User: The target is a DICT domain-containing protein from Haloplanus aerogenes.

Target sequence: MISRYIEQLAWQHESGRLRSSFQRLSRLDDERGTRDVYRTLGETDLNVHVYGVPDWLPPKTFPGVIHAGYHGEFRSSWFVVFHSEAADARTAALVAERVDTNEWEALWTFDDERVRAVNRYIERSL

Starting nanobody, numbered sequentially along the chain: QVQLVESGGGLVQTGGSLRLSCAASGRTFSIYYMGWFRQAPGKEREFVSSIRWRYGNTFYANSVKGRFTISRDNAKNTVYLQMNSLKAEDTAVYYCAALLSEYTRRRKPESYNYWGQGTQVTVSS

Co-folded model of the target and the binder:
């Protein structure tokens, strides 16, 4: 549930940038819990960016920025990254990579430099 | 570094429509949001609507949702506010504003870096 914790940090702060990957964009609609979370996040000042293979596209009213693609990073990576420039904001990142069938290696961090580095990687790669 | 010029305000009867325009010039590539705010006499400036400059997502205050539509004309660097079903409580000076950061609150006027001069909208019964 670390991903939900990071989403909760972002929601509580109500501003900043949240980047979330779903491997497939249809996961935003497939699970009621996830759909409700991202609808709620969209009601804040948060800048939400979602990433995934475009097997489904959110409606035009979706409050976030949609990043769609087919290359391997969209399929084999999972991340939830919250960053804010506010001095009192707790930033956080979860990053996971598929290393085998049904096997994932993950780390998470609250270190601002590491969170910024993850954001720079996502900006260049996706 | 960004200049904003509003137009389209005026006097209109309840139930009527107006379309406001805001032409942006200067370093427009730096803009993250364009927004509309309004201020009635004796009240604080309040959020009306905003649009992400690059991505086109739109946002509305609850009081105008369904009645107002924000849009952008990329070729003219202009944003519009189409105001339908106008009510007396919509009477205010309407301001266009530009916000250069994705990290600040888009609904808060203090987050916005550049402002137009304002255009009066008066809704009479």
């Amino acid at each position: 549930m670390i991903s939900r914790y990071i989403e909760q940090l972002a929601w509580q702060h109500e501003s900043g940038r949240l980047r979330s990957s779903f491997q497939r964009l249809s996961r935003l609609d497939d699970e009621r819990g996830t759909r409700d979370v991202y609808r709620t996040l969209g009601e804040t000042d948060l800048n939400v960016h979602v990433y995934g293979v475009p097997d489904w596209l959110p409606p035009k009213t979706f409050p976030g920025v949609i990043h769609a693609g087919y290359h391997g990073e969209f399929r084999s990576s999972w991340f939830v990254v919250f960053h804010s420039e506010a001095a009192d904001a707790r930033t956080a990142a979860l990053v996971a990579e598929r290393v085998d069938t049904n096997e994932w290696e993950a780390l998470w961090t609250f270190d601002d430099e590491r969170v910024r580095a993850v954001n720079r990687y996502i900006e260049r790669s996706l | 570094q960004v200049q904003l010029v509003e137009s389209g305000g005026g006097l209109v009867q309840t139930g009527g429509s107006l379309r406001l325009s805001c032409a942006a010039s200067g370093r427009t590539f730096s803009i993250y949001y364009m927004g509309w705010f309004r201020q009635a006499p004796g009240k604080e400036r309040e959020f009306v609507s905003s649009i992400r400059w690059r991505y086109g997502n739109t946002f509305y205050a609850n009081s105008v949702k369904g009645r107002f539509t924000i849009s952008r004309d990329n070729a003219k660097n202009t944003v519009y506010l189409q105001m339908n079903s106008l009510k007396a409580e919509d009477t205010a000076v309407y301001y266009c504003a530009a916000l250069l950061s994705e990290y600040t609150r888009r609904r808060k006027p203090e987050s916005y870096n550049y402002w137009g001069q304002g255009t009066q909208v008066t809704v009479s019964s």

Reply: The structures and binding effects that follow may be plausible, but all are computed, not measured.

User: R52 in the binder's CDR2 hydrogen-bonds to target N47 and the P63 backbone, and rests against V65. What does R to L at position 52 do?

Reply: It ranks worse than the starting design, with no reliable pose. Leucine is shorter and its side chain cannot hydrogen-bond, so it probably fails to link these parts of the target.

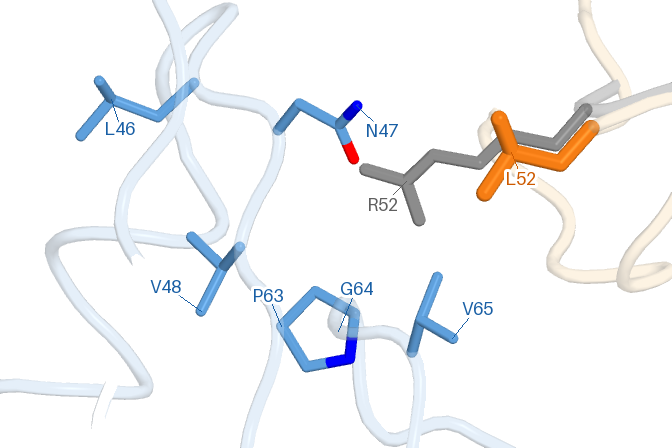
R to L at position 52 near target N47, P63 and V65, with the old side chain gray, the new one orange and target residues blue. Here and below, any dashes link polar atoms that lie close in one sampled model; some don't hold up in repeat predictions, and the text doesn't count them.

User: Y32 in CDR1 has no consistent contact with the target. What about Y to R at position 32?

Reply: The predicted effect is negative, and the binder's placement becomes uncertain. The contacts do not explain why. The starting design remains the best design so far.

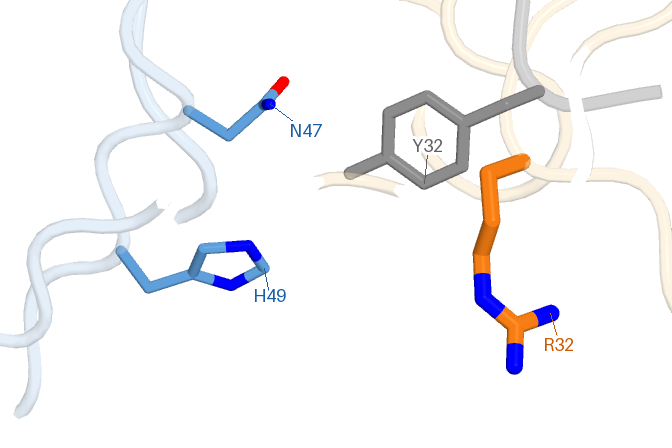
Y to R at position 32, with target N47 and H49.

User: In CDR2, Y55 lies against target V65, and N57 hydrogen-bonds to the backbone of target F62 and G64. How does Y to G at position 55 fare with N to Q at position 57?

Reply: The pair scores below the starting design and yields no dependable pose. Glycine removes the ring covering V65, while glutamine moves the amide farther out. Either could be responsible.

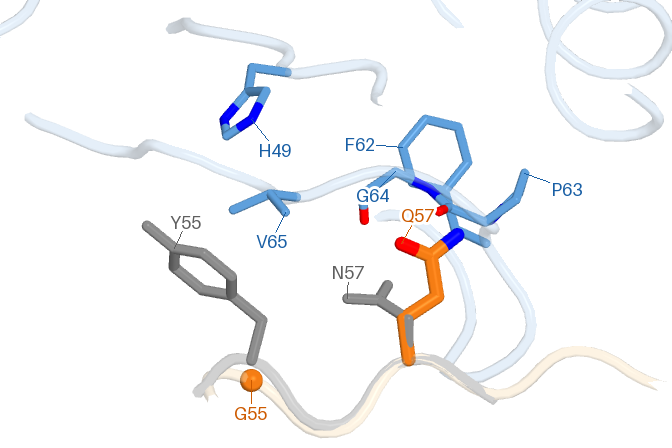
Y to G at position 55 and N to Q at position 57, laid onto the earlier pose near target F62, G64 and V65.

User: And N to D at position 57 alone, at those same backbone hydrogen bonds?

Reply: The calculation disfavors it and settles on no clear pose. Aspartate matches asparagine in size but cannot donate hydrogen bonds from its side chain, which backbone carbonyls here may require.

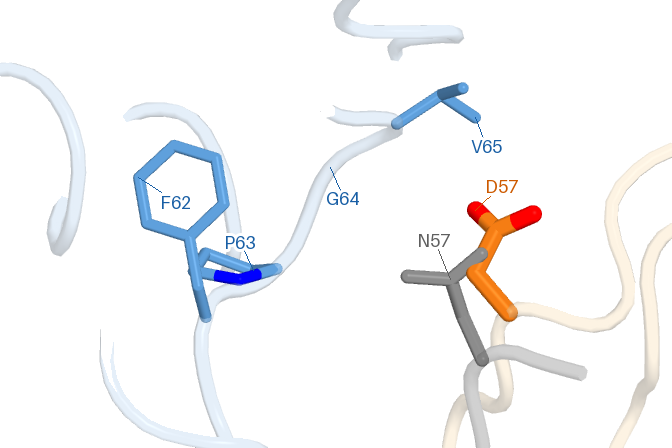
N to D at position 57, with target F62, P63, G64 and V65.

User: T104 in CDR3 only grazes target S15. What happens with T to R at position 104?

Reply: This design is predicted to bind better and becomes the best design so far. R104 makes no lasting target contact, though binder Y32 now leans on target N47. The benefit may be indirect, perhaps through loop shape or attraction to nearby acidic residues.

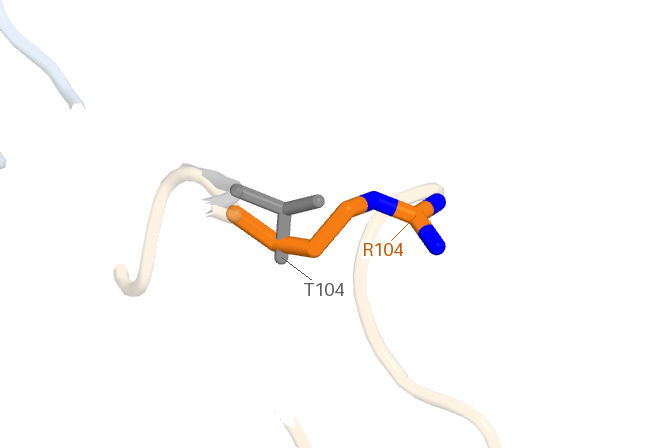
T to R at position 104, with no target residue close enough to draw.

User: With R104 in place, Y55 still sits against target V65. What about Y to L at position 55?

Reply: It ranks far worse, and no trustworthy pose emerges. Leucine is hydrophobic, but may lack the reach and flat face that tyrosine offers this strand residue.

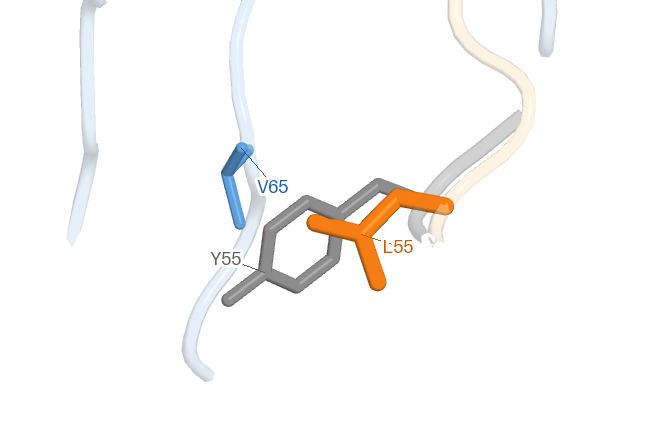
Y to L at position 55, with target V65.

User: R107 in CDR3 packs against target D45, forms a salt bridge with it, and hydrogen-bonds to E43, T44 and D45 through backbone atoms. What does R to E at position 107 do?

Reply: The predicted effect is strongly negative, with no credible pose. Reversing the charge puts a carboxylate near an acidic stretch of the target, likely turning attraction into repulsion.

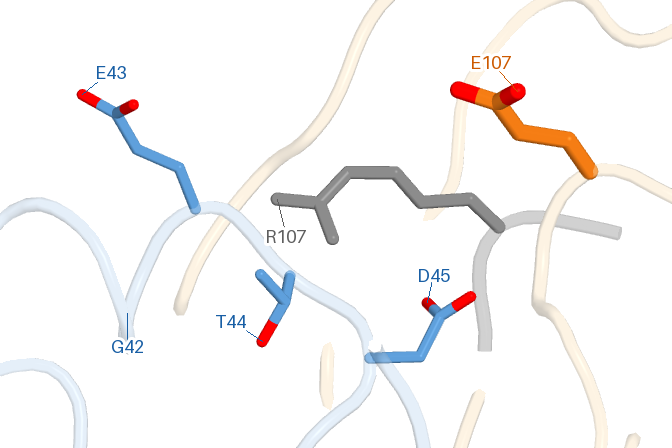
R to E at position 107, with target E43, T44 and D45.

User: Binder Y103 packs against target G16, R17, H83, S84 and E85, and hydrogen-bonds to R17. Binder R105 touches target D45 and bonds to the H13 backbone. How about Y to R at position 103 with R to Y at position 105?

Reply: This design scores far below the best design so far, and its pose is unresolved. R103 might be repelled by target R17, and Y105 might fit poorly beside D45, but their effects cannot be separated.

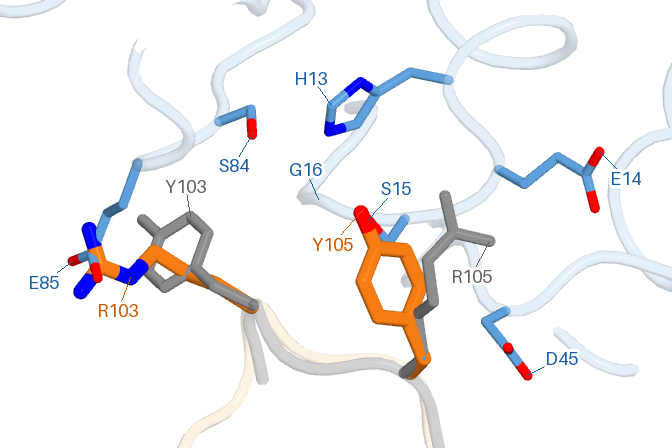
Y to R at position 103 and R to Y at position 105, laid onto the earlier pose near target H13, D45 and E85.

User: Y33 in CDR1 now just brushes target N47. R106 in CDR3 lies against target D45 and hydrogen-bonds to the T44 and D45 backbone. What about Y to F at position 33 with R to K at position 106?

Reply: The calculation favors the pair, making this the best design so far. F33 packs against N47, while binder Y32 loses that contact. K106 hydrogen-bonds with D45 through backbone atoms. Dropping the hydroxyl may let the ring settle better, and lysine keeps a positive charge near D45, but neither mutation can take sole credit.

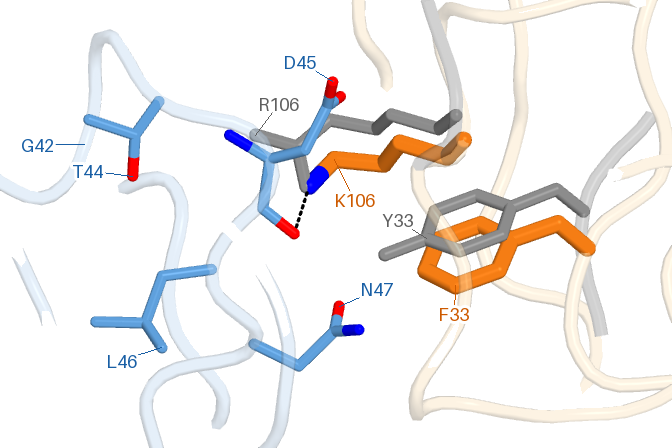
Y to F at position 33 and R to K at position 106, with target T44, D45 and N47.

User: Binder E102 packs against target R17, forms a salt bridge with it, and bonds through its own backbone to N47, where F33 rests. What follows from F to Y at position 33 with E to D at position 102?

Reply: The design is predicted to bind far worse and has no convincing pose. The restored hydroxyl or the shorter acid could disturb the fit around N47. Earlier designs hold a pose with Y33, so tyrosine alone is not an obvious explanation.

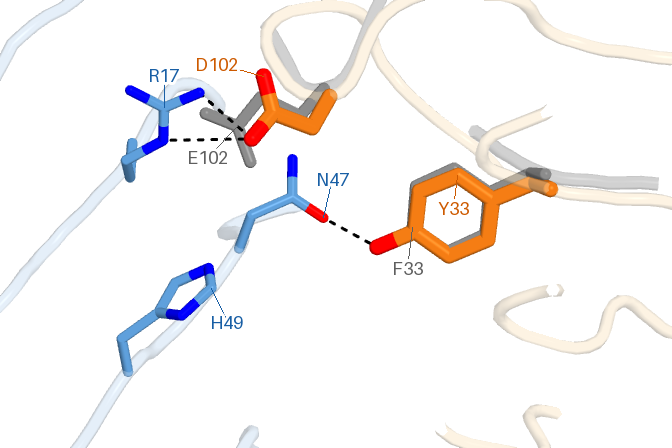
F to Y at position 33 and E to D at position 102, with target R17, N47 and H49.

User: Y103 still covers target G16, R17 and H83 through E85, now hydrogen-bonding to both R17 and H83. What about Y to E at position 103?

Reply: It ranks worse, so Y103 stays. E103 forms a salt bridge with R17 and hydrogen-bonds to H83 and the E85 backbone, but also approaches the negative charge of E85. Elsewhere, binder E102 meets target H49 and K106 bonds to N47, while binder R52 and F59 lose target P63. Those losses and the repulsion may outweigh the gains in this setting.

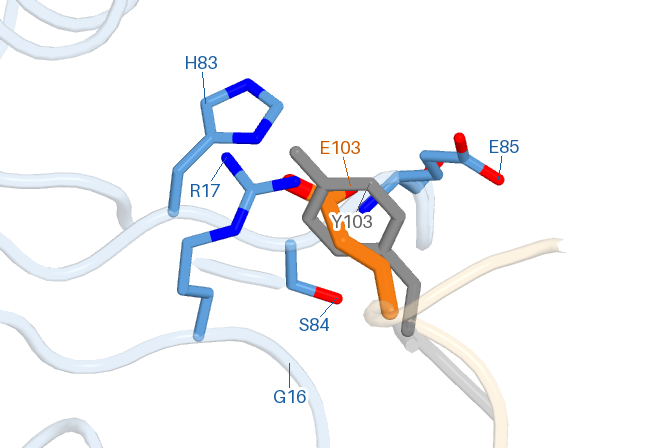
Y to E at position 103, with target R17, H83 and E85.

User: N57 retains its hydrogen bonds to the backbone of target F62 and G64. How does N to R at position 57 fare?

Reply: The calculation strongly disfavors it and cannot place the binder with confidence. Arginine donates hydrogen bonds but is probably too long here. With the aspartate result, this suggests a need for a short, neutral amide.

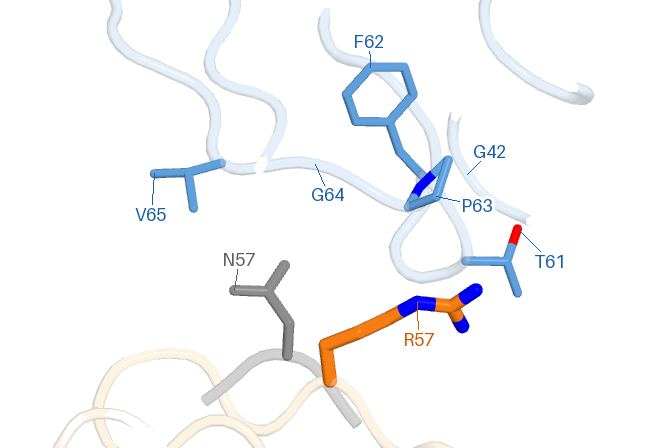
N to R at position 57, with target F62, P63, G64 and V65.

User: What if N to R at position 57 comes with Y to E at position 103, altering both that backbone contact and the one around target R17 and H83?

Reply: The combination scores far below the best design so far, again without a reliable pose. E103 alone keeps a pose and R57 alone does not, so R57 is the likelier cause.

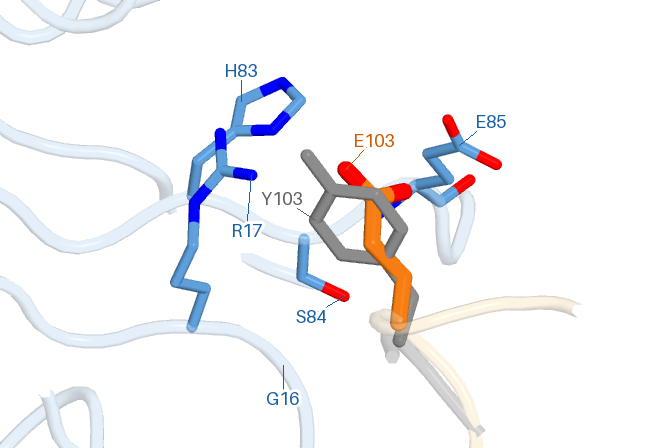
Y to E at position 103, laid onto the earlier pose near target R17, H83 and E85.

User: Binder R105 touches target S15 and D45 and bonds to the H13 backbone, while Y103 sits by target R17 and H83. What about Y to E at position 103 with R to S at position 105?

Reply: The predicted effect is positive, and this becomes the best design so far. E103 again pairs with R17 and bonds to H83 and the E85 backbone, despite the nearby like charge. S105 hydrogen-bonds to D45, and K106 gains a salt bridge there. Binder S101 bonds to target E85, and R104 packs against it. In CDR2, R52 loses its bonds to N47 and P63, and F59 leaves P63.

Since E103 alone ranks worse, S105 makes the difference when glutamate is present. Its small size may let CDR3 seat more closely.

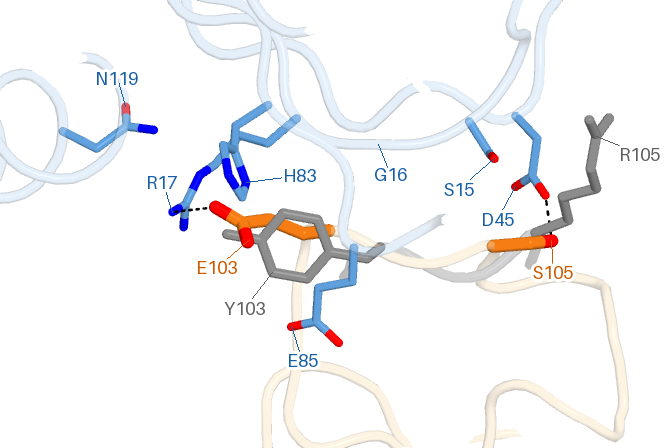
Y to E at position 103 and R to S at position 105, with target R17, D45, H83 and E85.

User: S101 in CDR3 now hydrogen-bonds to target E85. What does S to R at position 101 do?

Reply: It is predicted to bind far worse. R101 forms a salt bridge with E85, and binder E102 gains packing against target R17 and H49. However, E103 loses its hydrogen bonds to H83 and E85, and R104 leaves E85. The bulky arginine seems to displace its neighbors, so S101 stays.

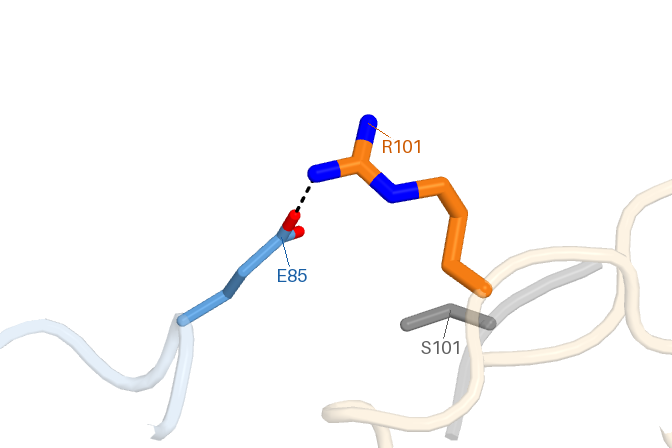
S to R at position 101, with target E85.

User: E102 now hydrogen-bonds to target H49 and, through its backbone, to N47. What about E to D at position 102 alone?

Reply: It ranks better and is kept. D102 preserves those bonds and adds packing and a salt bridge with target R17, while the binder's R104 backbone bonds to N47. The shorter acid appears to fit between R17 and H49 in this remodeled loop. It ranks far worse when paired with Y33 in the earlier loop, so its value probably depends on its surroundings.

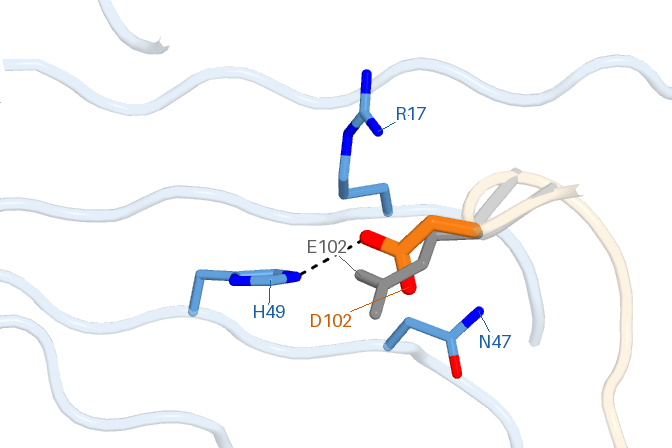
E to D at position 102, with target R17, N47 and H49.

User: Which design is best overall, and what does this target want from a binder?

Reply: The best carries F33, D102, E103, R104, S105 and K106. It ranks far better than the start, with a confidently predicted interface.

Final sequence: QVQLVESGGGLVQTGGSLRLSCAASGRTFSIYFMGWFRQAPGKEREFVSSIRWRYGNTFYANSVKGRFTISRDNAKNTVYLQMNSLKAEDTAVYYCAALLSDERSKRKPESYNYWGQGTQVTVSS

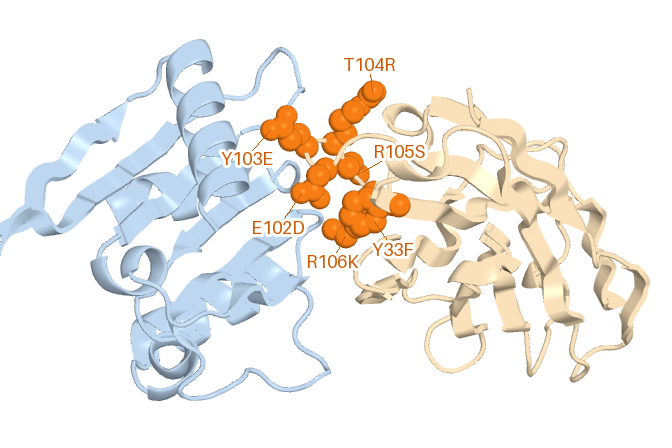
The whole final complex, with the target pale blue, the binder pale orange and side chains that differ from the start as orange spheres.

The predictions favor a CDR3 that matches the target's local charges. Acidic D102 and E103 face target R17, H49 and H83, with E103 favored alongside a small S105 that bonds to target D45. Positive K106 and R107 also sit by D45, while small, polar S101 and the long R104 side chain meet target E85.

Outside CDR3, they favor aromatic F33 against target N47, long R52 and aromatic Y55 against V65, and the short amide of N57 at the G64 backbone.

They disfavor an acid at binder position 107, leucine at 52 or 55, aspartate or arginine at 57, and arginine at 32 or 101. A new salt bridge is no guarantee of better predicted binding when it costs neighboring contacts.